Designing a minibinder against an XRE family transcriptional regulator

Our starting design was a 66-residue minibinder that laid two helices against the C-terminal region of an XRE family transcriptional regulator from Magnetococcus marinus. The structures and binding effects here were all computed, so experiments might tell a different story.

Target sequence: MVGQKEKRQMDRGLIERLRKAAERAGGPDAIALKVDVSRRTWGNYLQGATEPTASTIKDIAKVSGLDPAWILTGVGPMERRSGDSYLDSLDEDLLFSVIYEVEHFLLGEGITIGNAKDKVQLIKAVYELVQREQAHQPDKPTTAGNVIQLPHVQALMRLAG

Starting binder: SKEERKKKIKELQKEYNKAMKEAIKRAKEAKEKSGGKLPFIELKAYFKDPEEIHEKISSEIRELEQ

A model of the two together, with the target as the first chain:
Amino acid sequence: MVGQKEKRQMDRGLIERLRKAAERAGGPDAIALKVDVSRRTWGNYLQGATEPTASTIKDIAKVSGLDPAWILTGVGPMERRSGDSYLDSLDEDLLFSVIYEVEHFLLGEGITIGNAKDKVQLIKAVYELVQREQAHQPDKPTTAGNVIQLPHVQALMRLAG
Amino acid sequence: SKEERKKKIKELQKEYNKAMKEAIKRAKEAKEKSGGKLPFIELKAYFKDPEEIHEKISSEIRELEQ
């Protein structure tokens, strides 16, 4: 029945956290505009009459600076971390590609990074750079191999040895 | 226009090469001054300028390919 989907009630905690998001975003008029919903729709969220979609929650989190998991559940850190949290979205295939390309370059150049912390920091820096470049071109994602070919990345790796 | 964008990309490439030479020079001097004990994080900071210029070049290339 179509009505069954519309009878689900929002918990009061979610409504309170949505009010907090609106305060952070500049008030109810401001947040409605920023997430591209009508003021009436925003009011319906706060009355528990309509539940925001997952996509709307992501937008609310983005414009309010609050963590989307905290908005949904009340659990965990309230504030979004400065920058993205890589632990929540670790791309395992990308990480292994970065490790391979870094180690392959170091071996081929005869470079030894004797400090393990420095090598870990290098791998992390390359991973973050590939991720950032991929975000700029999601249709043609940058590879770890492409990033390792960049002159400033190679110079950094040579000097790290 | 596409021609103006290509010209800007060439100018940014020249800036990148200049920033690279400066970054390498300063990083080598810092590493030498530290007796070869410069932490990676500090070494990486010397390459911030060429990294930023590269991002500008990438952005201009993406606009050219639209």
């Amino acid at each position: 029945m179509v009505g069954q989907k519309e009878k689900r009630q929002m918990d009061r905690g979610l409504i309170e956290r949505l009010r907090k998001a609106a305060e952070r975003a500049g008030g109810p008029d401001a947040i409605a505009l920023k997430v591209d919903v009508s003021r009436r729709t925003w009011g319906n969220y706060l009355q528990g009459a309509t539940e925001p979609t997952a996509s709307t929650i992501k937008d609310i989190a983005k414009v309010s600076g609050l963590d989307p998991a905290w908005i949904l559940t009340g659990v965990g850190p309230m504030e979004r971390r400065s920058g993205d949290s890589y632990l929540d979205s670790l791309d395992e295939d990308l990480l292994f590609s970065v490790i391979y390309e870094v180690e392959h370059f170091l071996l081929g150049e005869g470079i030894t990074i004797g400090n393990a912390k420095d090598k870990v920091q290098l791998i992390k820096a390359v991973y973050e750079l590939v991720q950032r470049e991929q975000a700029h071109q999601p249709d043609k994602p940058t590879t770890a191999g492409n990033v390792i070919q960049l002159p400033h990345v190679q110079a950094l790796m040579r000097l790290a040895g | 226009s596409k021609e103006e964008r290509k010209k800007k990309i060439k100018e940014l490439q020249k800036e990148y090469n200049k920033a690279m030479k400066e970054a390498i020079k300063r990083a080598k001097e810092a590493k030498e001054k530290s007796g070869g004990k410069l932490p990676f994080i500090e070494l990486k900071a010397y390459f911030k300028d060429p990294e930023e210029i590269h991002e500008k070049i990438s952005s201009e290339i993406r606009e050219l390919e639209q």

Along the binder's first helix, Y16, M20, I24, K28 and K31 followed the target from P151 to G161. On its second helix, F40, L43, K44 and F47 met a largely hydrophobic patch around target L156, while E51, E55 and R62 faced a polar stretch from target R132 to Q137.

Each mutant was compared with the parent sequence, meaning the best design up to that point. Throughout, substituted residues belong to the binder, and the partners they touch belong to the target.

1. We begin with F47→W, P50→L and S58→Q. F47 had rested against H152, A155, L156 and L159, P50 had touched H152, and S58 had grazed E133. Binding-wise, the mutant was predicted to be severely impaired. W47 kept L156 but otherwise turned to L129 and V153, and binder Y16 lost its hydrogen bonds to H152. The larger ring may have displaced the first helix.

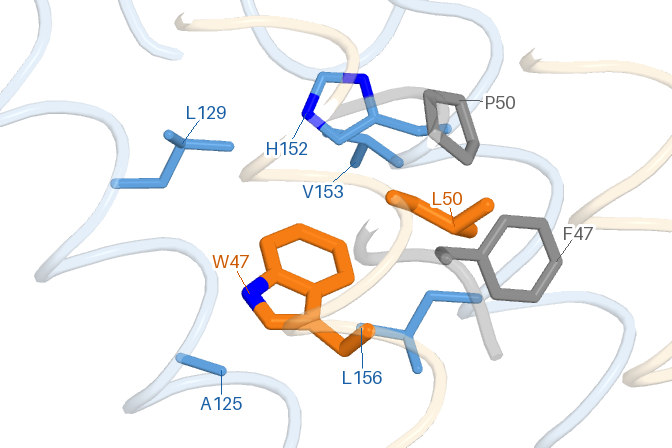
F47→W and P50→L near target H152, V153 and L156, with the old binder laid onto the new pose, old side chains gray, new ones orange and target residues blue. The close-ups each come from a single predicted structure, whose polar contacts are dashed; only those that persist from model to model count as bonds in the text.

2. This mutant carried Y16→F, I24→V and P50→I. Y16 had hydrogen-bonded to H152, I24 had covered A155, and P50 had adjoined H152. Once these were introduced, the modelled interaction weakened sharply, and the binder could not be placed with confidence. Phenylalanine lacks tyrosine's hydroxyl, which offers one possible explanation.

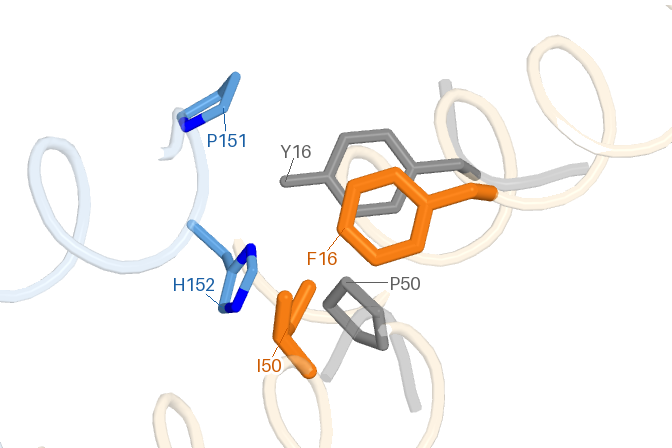
Y16→F and P50→I, overlaid on the earlier pose, beside target P151 and H152.

3. Next came F40→H, K44→I and H54→N. F40 had nestled among D118, Q121, L122, A125, L156 and A160; K44 had lain across A125 and L156; and H54 had met L150 and H152. One would expect this mutant to bind far more weakly than the parent sequence. H40 made backbone hydrogen bonds but left L122, A125 and L156, and N54 lost L150. Polar bonds probably could not replace the hydrophobic cover.

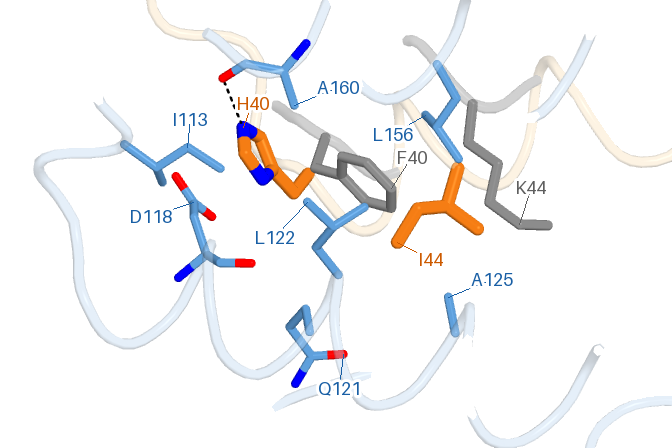
F40→H and K44→I among target D118, Q121, A125, L156 and A160.

4. Y16→M, F40→L and R62→N changed the tyrosine bonded to H152, the ring between L122 and L156, and an arginine lying along H136 and Q137. What we saw in the prediction was looser binding. M16 and N62 only brushed the target, while L40 kept D118, Q121 and L122 but lost A125, L156 and A160. Leucine seemed too short to span the pocket.

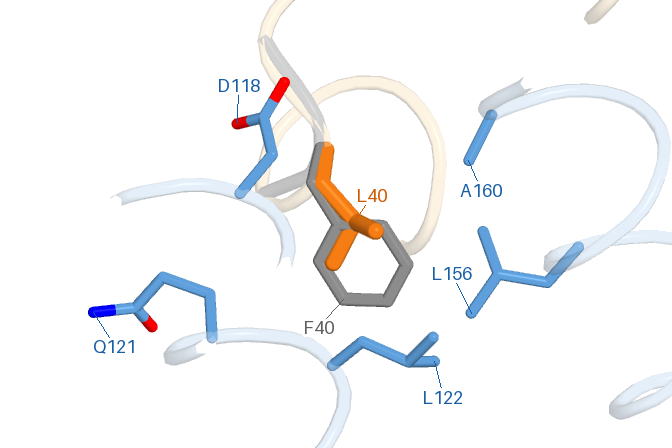
F40→L with target D118, L122, L156 and A160, the old binder superposed on the new pose.

5. With P39→A, L43→R and E55→P, we turn to a loop proline skimming D118, a leucine against L156, L159 and A160, and a glutamate salt-bridged to R132. The binder bearing these was predicted to stick much worse than the parent sequence, and had no reliable pose. A charge in a hydrophobic patch or a proline within a helix could each be responsible.

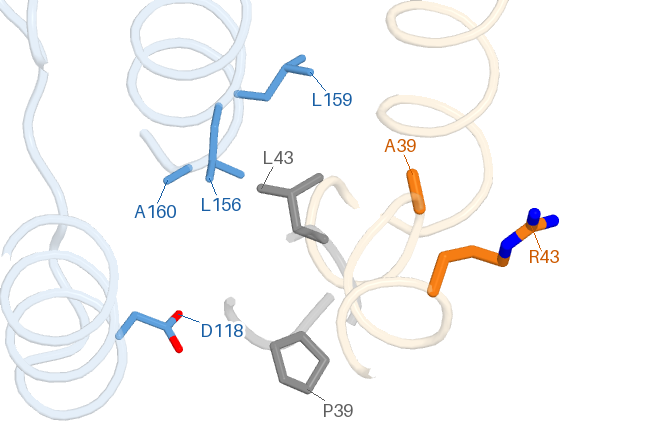
L43→R and P39→A, overlaid on the earlier pose, near target D118, L156, L159 and A160.

6. This mutant combined Y16→F, F40→I and E65→I. Y16 and F40 had sat at H152 and in the L122 pocket, while E65 had scarcely reached Q137. Predicted binding was greatly impaired. F16 still touched P151 and H152 but made no hydrogen bonds, and I40 missed A125 and L156. Both losses plausibly contributed.

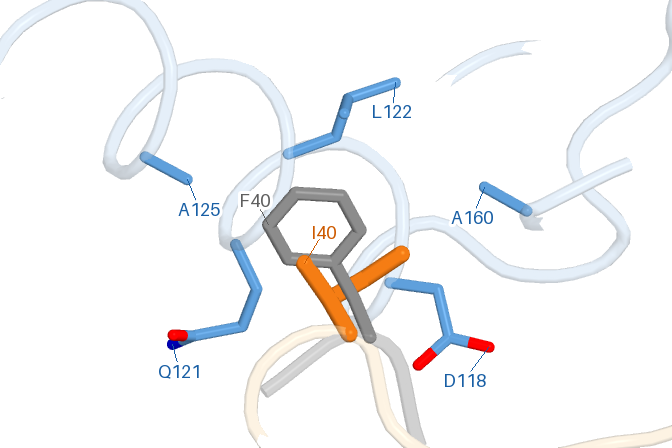
F40→I among target D118, Q121, L122, A125 and A160, the old binder superposed on the new pose.

7. F40→M, L43→V and F47→K replaced three residues that had all touched L156. With these in place, the computed interaction weakened drastically, and no trustworthy pose emerged. Removing two rings, shortening a leucine and adding a charge presumably dismantled the hydrophobic core of the interface.

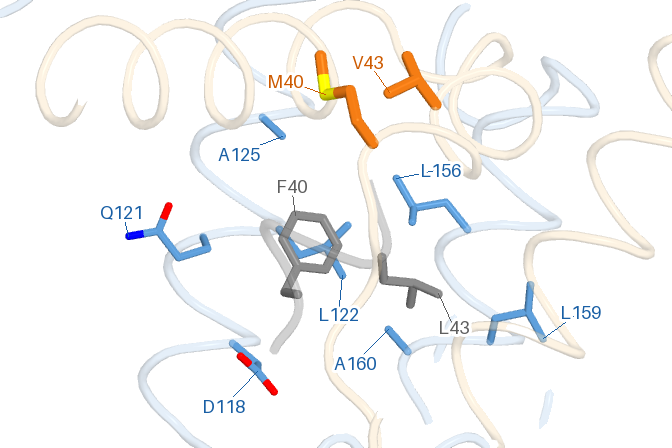
F40→M and L43→V, overlaid on the earlier pose, around target L122, L156, L159 and A160.

8. Now take Y16→M, K28→W and F47→L. Y16 had bonded to H152, and K28 and F47 had both touched L159. We would expect much weaker binding than with the parent sequence. The pose was uncertain, so any explanation is tentative, but methionine could not supply the tyrosine's hydroxyl and leucine offered less surface than phenylalanine.

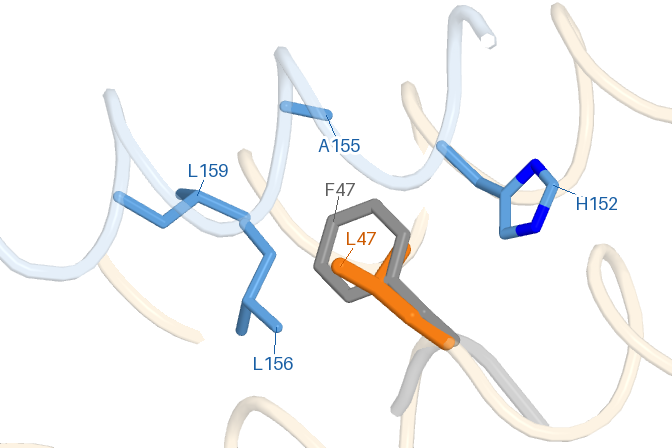
F47→L beside target H152, A155, L156 and L159.

9. Next were M20→L, I41→L and E63→L. M20 had leaned on P151 and H152, I41 had touched Q121, and E63 had no regular partner. The prediction showed tighter binding, and all three were carried into the new parent sequence. L20 and L41 kept the same partners and L63 had none, while binder H54 and S58 gained hydrogen bonds to E133. Helix-friendly leucines may have settled the fit, though the contacts single out no substitution.

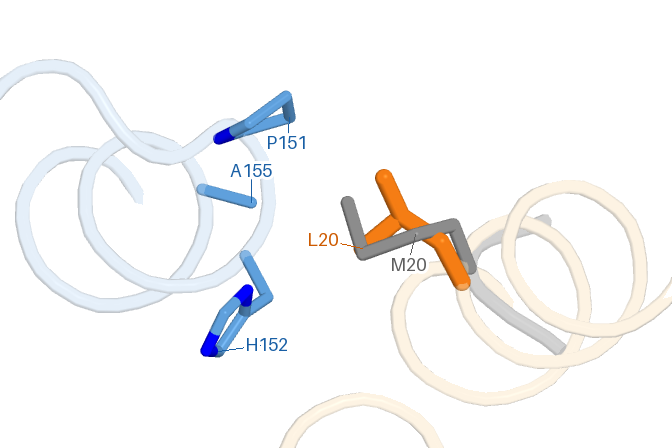
M20→L beside target P151, H152 and A155.

10. Y16→I, L38→F and F40→Y altered the tyrosine at H152, a loop leucine with no lasting contact, and the ring in the L122 pocket. This binder was predicted to stick far worse than the parent sequence, with no dependable placement. It may have suffered from losing a hydroxyl at position 16, burying one at position 40, or both.

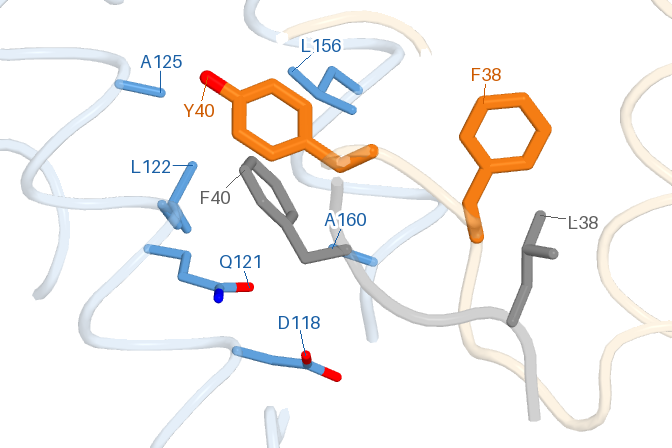
F40→Y and L38→F, overlaid on the earlier pose, near target D118, L122 and L156.

11. Here we had P50→L, E51→Q and S59→D. P50 had touched H152, E51 had met L129 and formed a salt bridge with R132, and S59 had grazed H136. Binding-wise, the mutant was predicted to be improved, and all three joined the parent sequence. L50 stayed against H152, Q51 traded the salt bridge for hydrogen bonds to E133 and H152, and D59 bonded to H136. A neutral amide probably suits a site flanked by opposite charges. P50→L had also appeared in mutant 1, so it was no guarantee on its own.

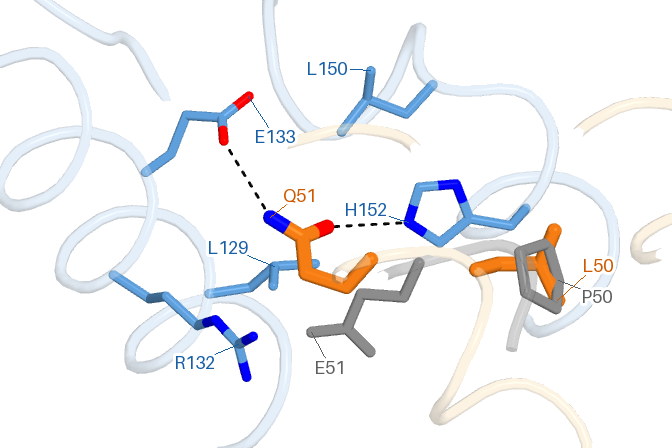
E51→Q and P50→L near target L129, R132, E133 and H152, the old binder superposed on the new pose.

12. This mutant carried E42→I, Q51→E and H54→N. E42 had no consistent partner, Q51 had bonded to E133 and H152, and H54 had bonded to E133 while touching L150 and H152. Once these were introduced, the modelled interaction weakened greatly. E51 kept only L129, and N54 only H152. Losing both hydrogen bonds to E133 was a likely cause.

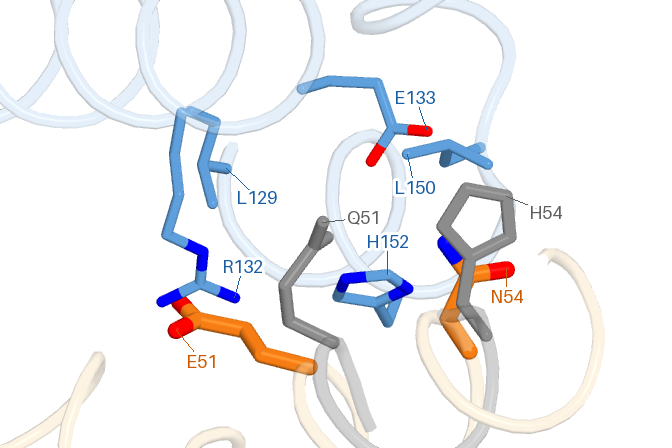
Q51→E and H54→N with target L129, R132, E133, L150 and H152.

13. Then came K31→L, F40→Y and E42→P. K31 had hydrogen-bonded to the backbone of L159 and G161, F40 had filled its pocket, and E42 had been free of the target. One would expect far weaker binding, although the pose itself was unresolved. Leucine cannot make lysine's side-chain bonds, tyrosine may crowd the pocket, and proline may distort the helix.

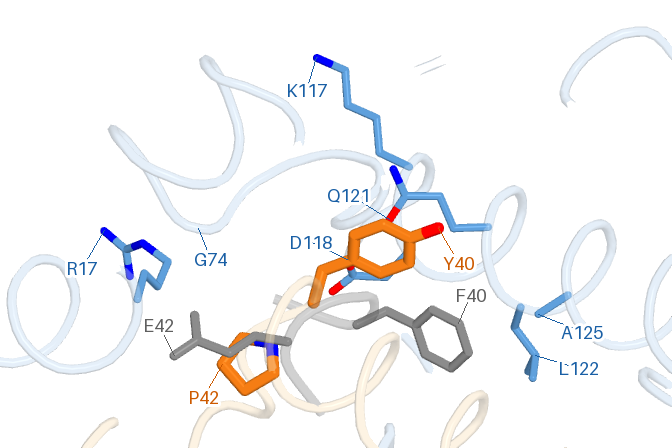
F40→Y and E42→P, overlaid on the earlier pose, near target K117, D118, Q121 and L122.

14. K6→R, K48→D and K56→Q replaced three lysines that had no persistent contact with the target. What we saw was essentially steady predicted binding, and the parent sequence was retained. The new residues found no regular partners either, which probably explains why even a charge reversal was tolerated.

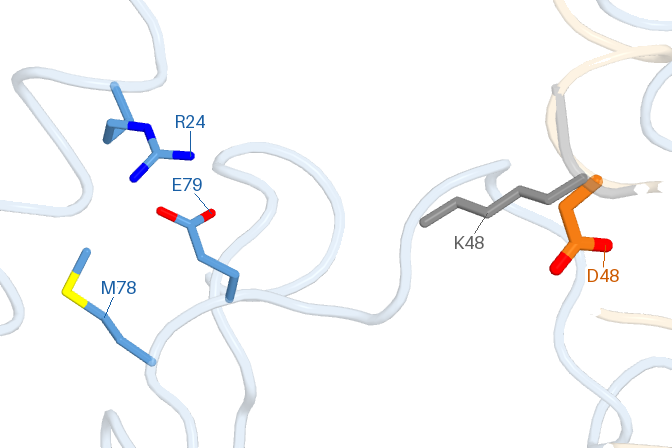
K48→D with target R24, M78 and E79.

15. Consider L50→H, E55→V and R62→Y. L50 had touched H152, E55 had paired with R132 and bonded to H136, and R62 had bonded to the H136 backbone. This binder was predicted to stick worse than the parent sequence. H50 kept H152, and Y62 reached target L33, K34, Q137 and D139, but V55 merely touched H136. The new contacts apparently did not make up for the lost polar bonds.

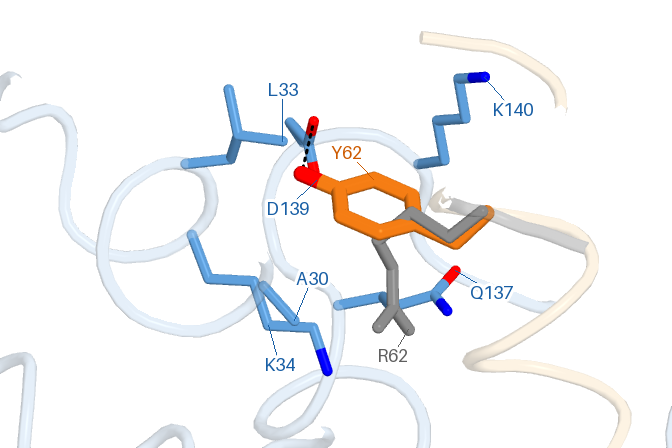
R62→Y near target L33, K34, Q137 and D139, the old binder superposed on the new pose.

16. This mutant combined L38→F, L50→M and E65→T. L38 and E65 had lightly brushed D118 and K140 respectively, and L50 had rested on H152. Computed binding was badly impaired. The pose shifted, with F38 contacting D118, L156, L159 and A160 while binder F40 lost D118 and A160. The two rings seem to have competed for one site.

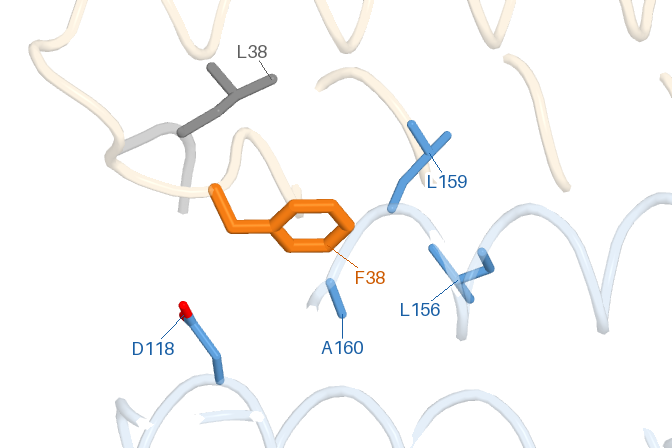
L38→F among target D118, L156, L159 and A160.

17. Next were K28→P, L41→Y and E52→R. K28 had lain against L159, L41 against Q121, and E52 just within reach of R132. With these introduced, the predicted interaction weakened substantially. P28 kept L159, but Y41 left the target, R52 approached R132, and binder F40 lost its backbone bond to D118. Charge repulsion and a proline-strained helix may both have mattered.

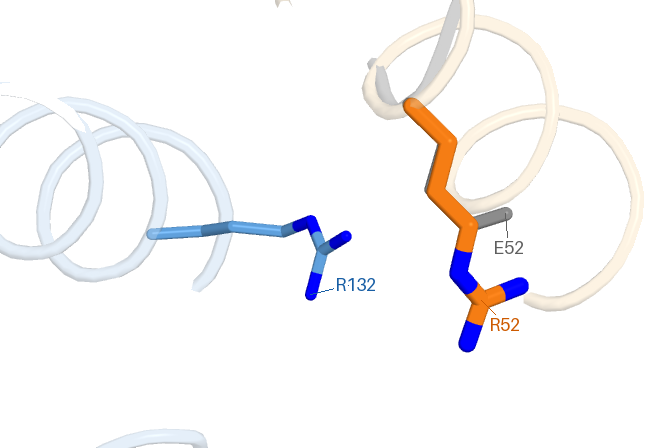
E52→R beside target R132, the old binder superposed on the new pose.

18. H54→G, E55→Q and E65→D changed the histidine bonded to E133, the glutamate paired with R132, and a glutamate skimming K140. We would expect much weaker binding than with the parent sequence. G54 and D65 had no stable contacts, and Q55 bonded to E133 but lost the salt bridge. Glycine probably left a gap and loosened the helix.

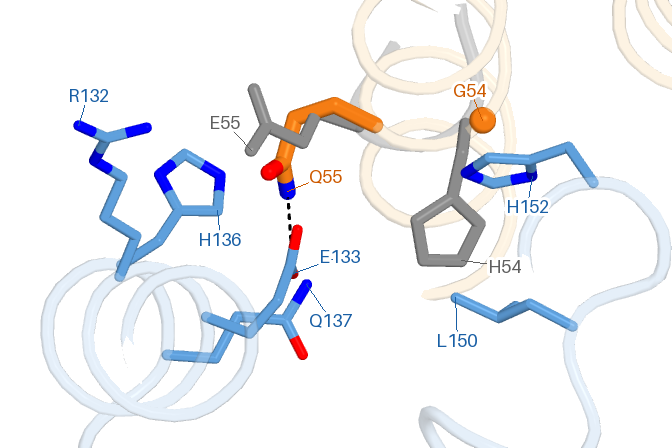
E55→Q and H54→G with target R132, E133, H136, L150 and H152.

19. This mutant carried K31→F, E55→S and S58→Y. K31 had bonded to the backbone of L159 and G161, E55 had engaged R132 and H136, and S58 had bonded to Q137. The prediction showed far looser binding. F31 lost contact, S55 bonded to E133 instead, and Y58 touched Q137 without a hydrogen bond. Added aromatic bulk seemed a poor exchange for those polar links.

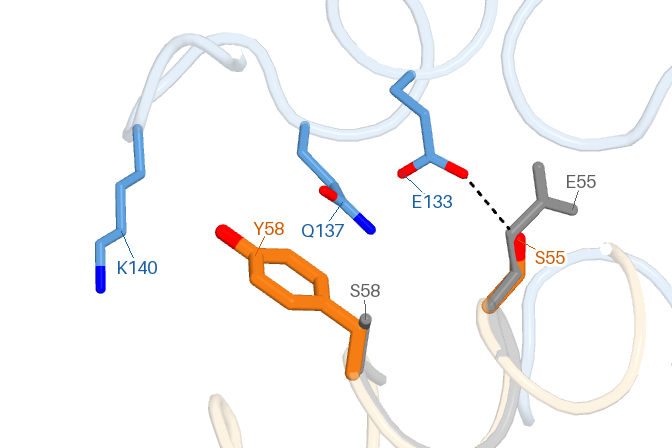
E55→S and S58→Y near target E133, Q137 and K140, the old binder superposed on the new pose.

The best design overall was mutant 11, which carried M20→L, I41→L, P50→L, E51→Q, S59→D and E63→L. Its interface was modelled with confidence, and it was predicted to bind better than the starting design.

Final binder: SKEERKKKIKELQKEYNKALKEAIKRAKEAKEKSGGKLPFLELKAYFKDLQEIHEKISDEIRLLEQ

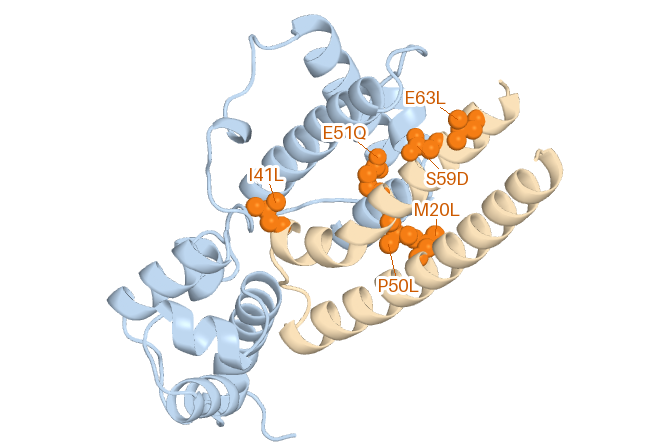
The whole final complex, with the target pale blue, the binder pale orange and side chains that differ from the start as orange spheres.

So what does this target want? Substitutions always came in threes, so lessons about single positions remain inferences. The predictions favored a hydrophobic core of binder F40, L43 and F47 around target L156, with phenylalanine at both aromatic positions. Leucines at binder positions 20, 41 and 50 suited its margins. On the first helix, the favored hydrogen-bonding groups were the Y16 hydroxyl at target H152 and the K31 amine at the target's C-terminal backbone.

Along the polar stretch, the predictions favored neutral Q51 and H54 bonding to target E133, acidic E55 pairing with target R132, and S58, D59 and R62 bonding to target H136 and Q137. They disfavored designs that resized the core rings or made them polar, crowded F40 with a ring at position 38, brought positive charge into the hydrophobic patch or beside target R132, or put new prolines or glycine into the binder's helices.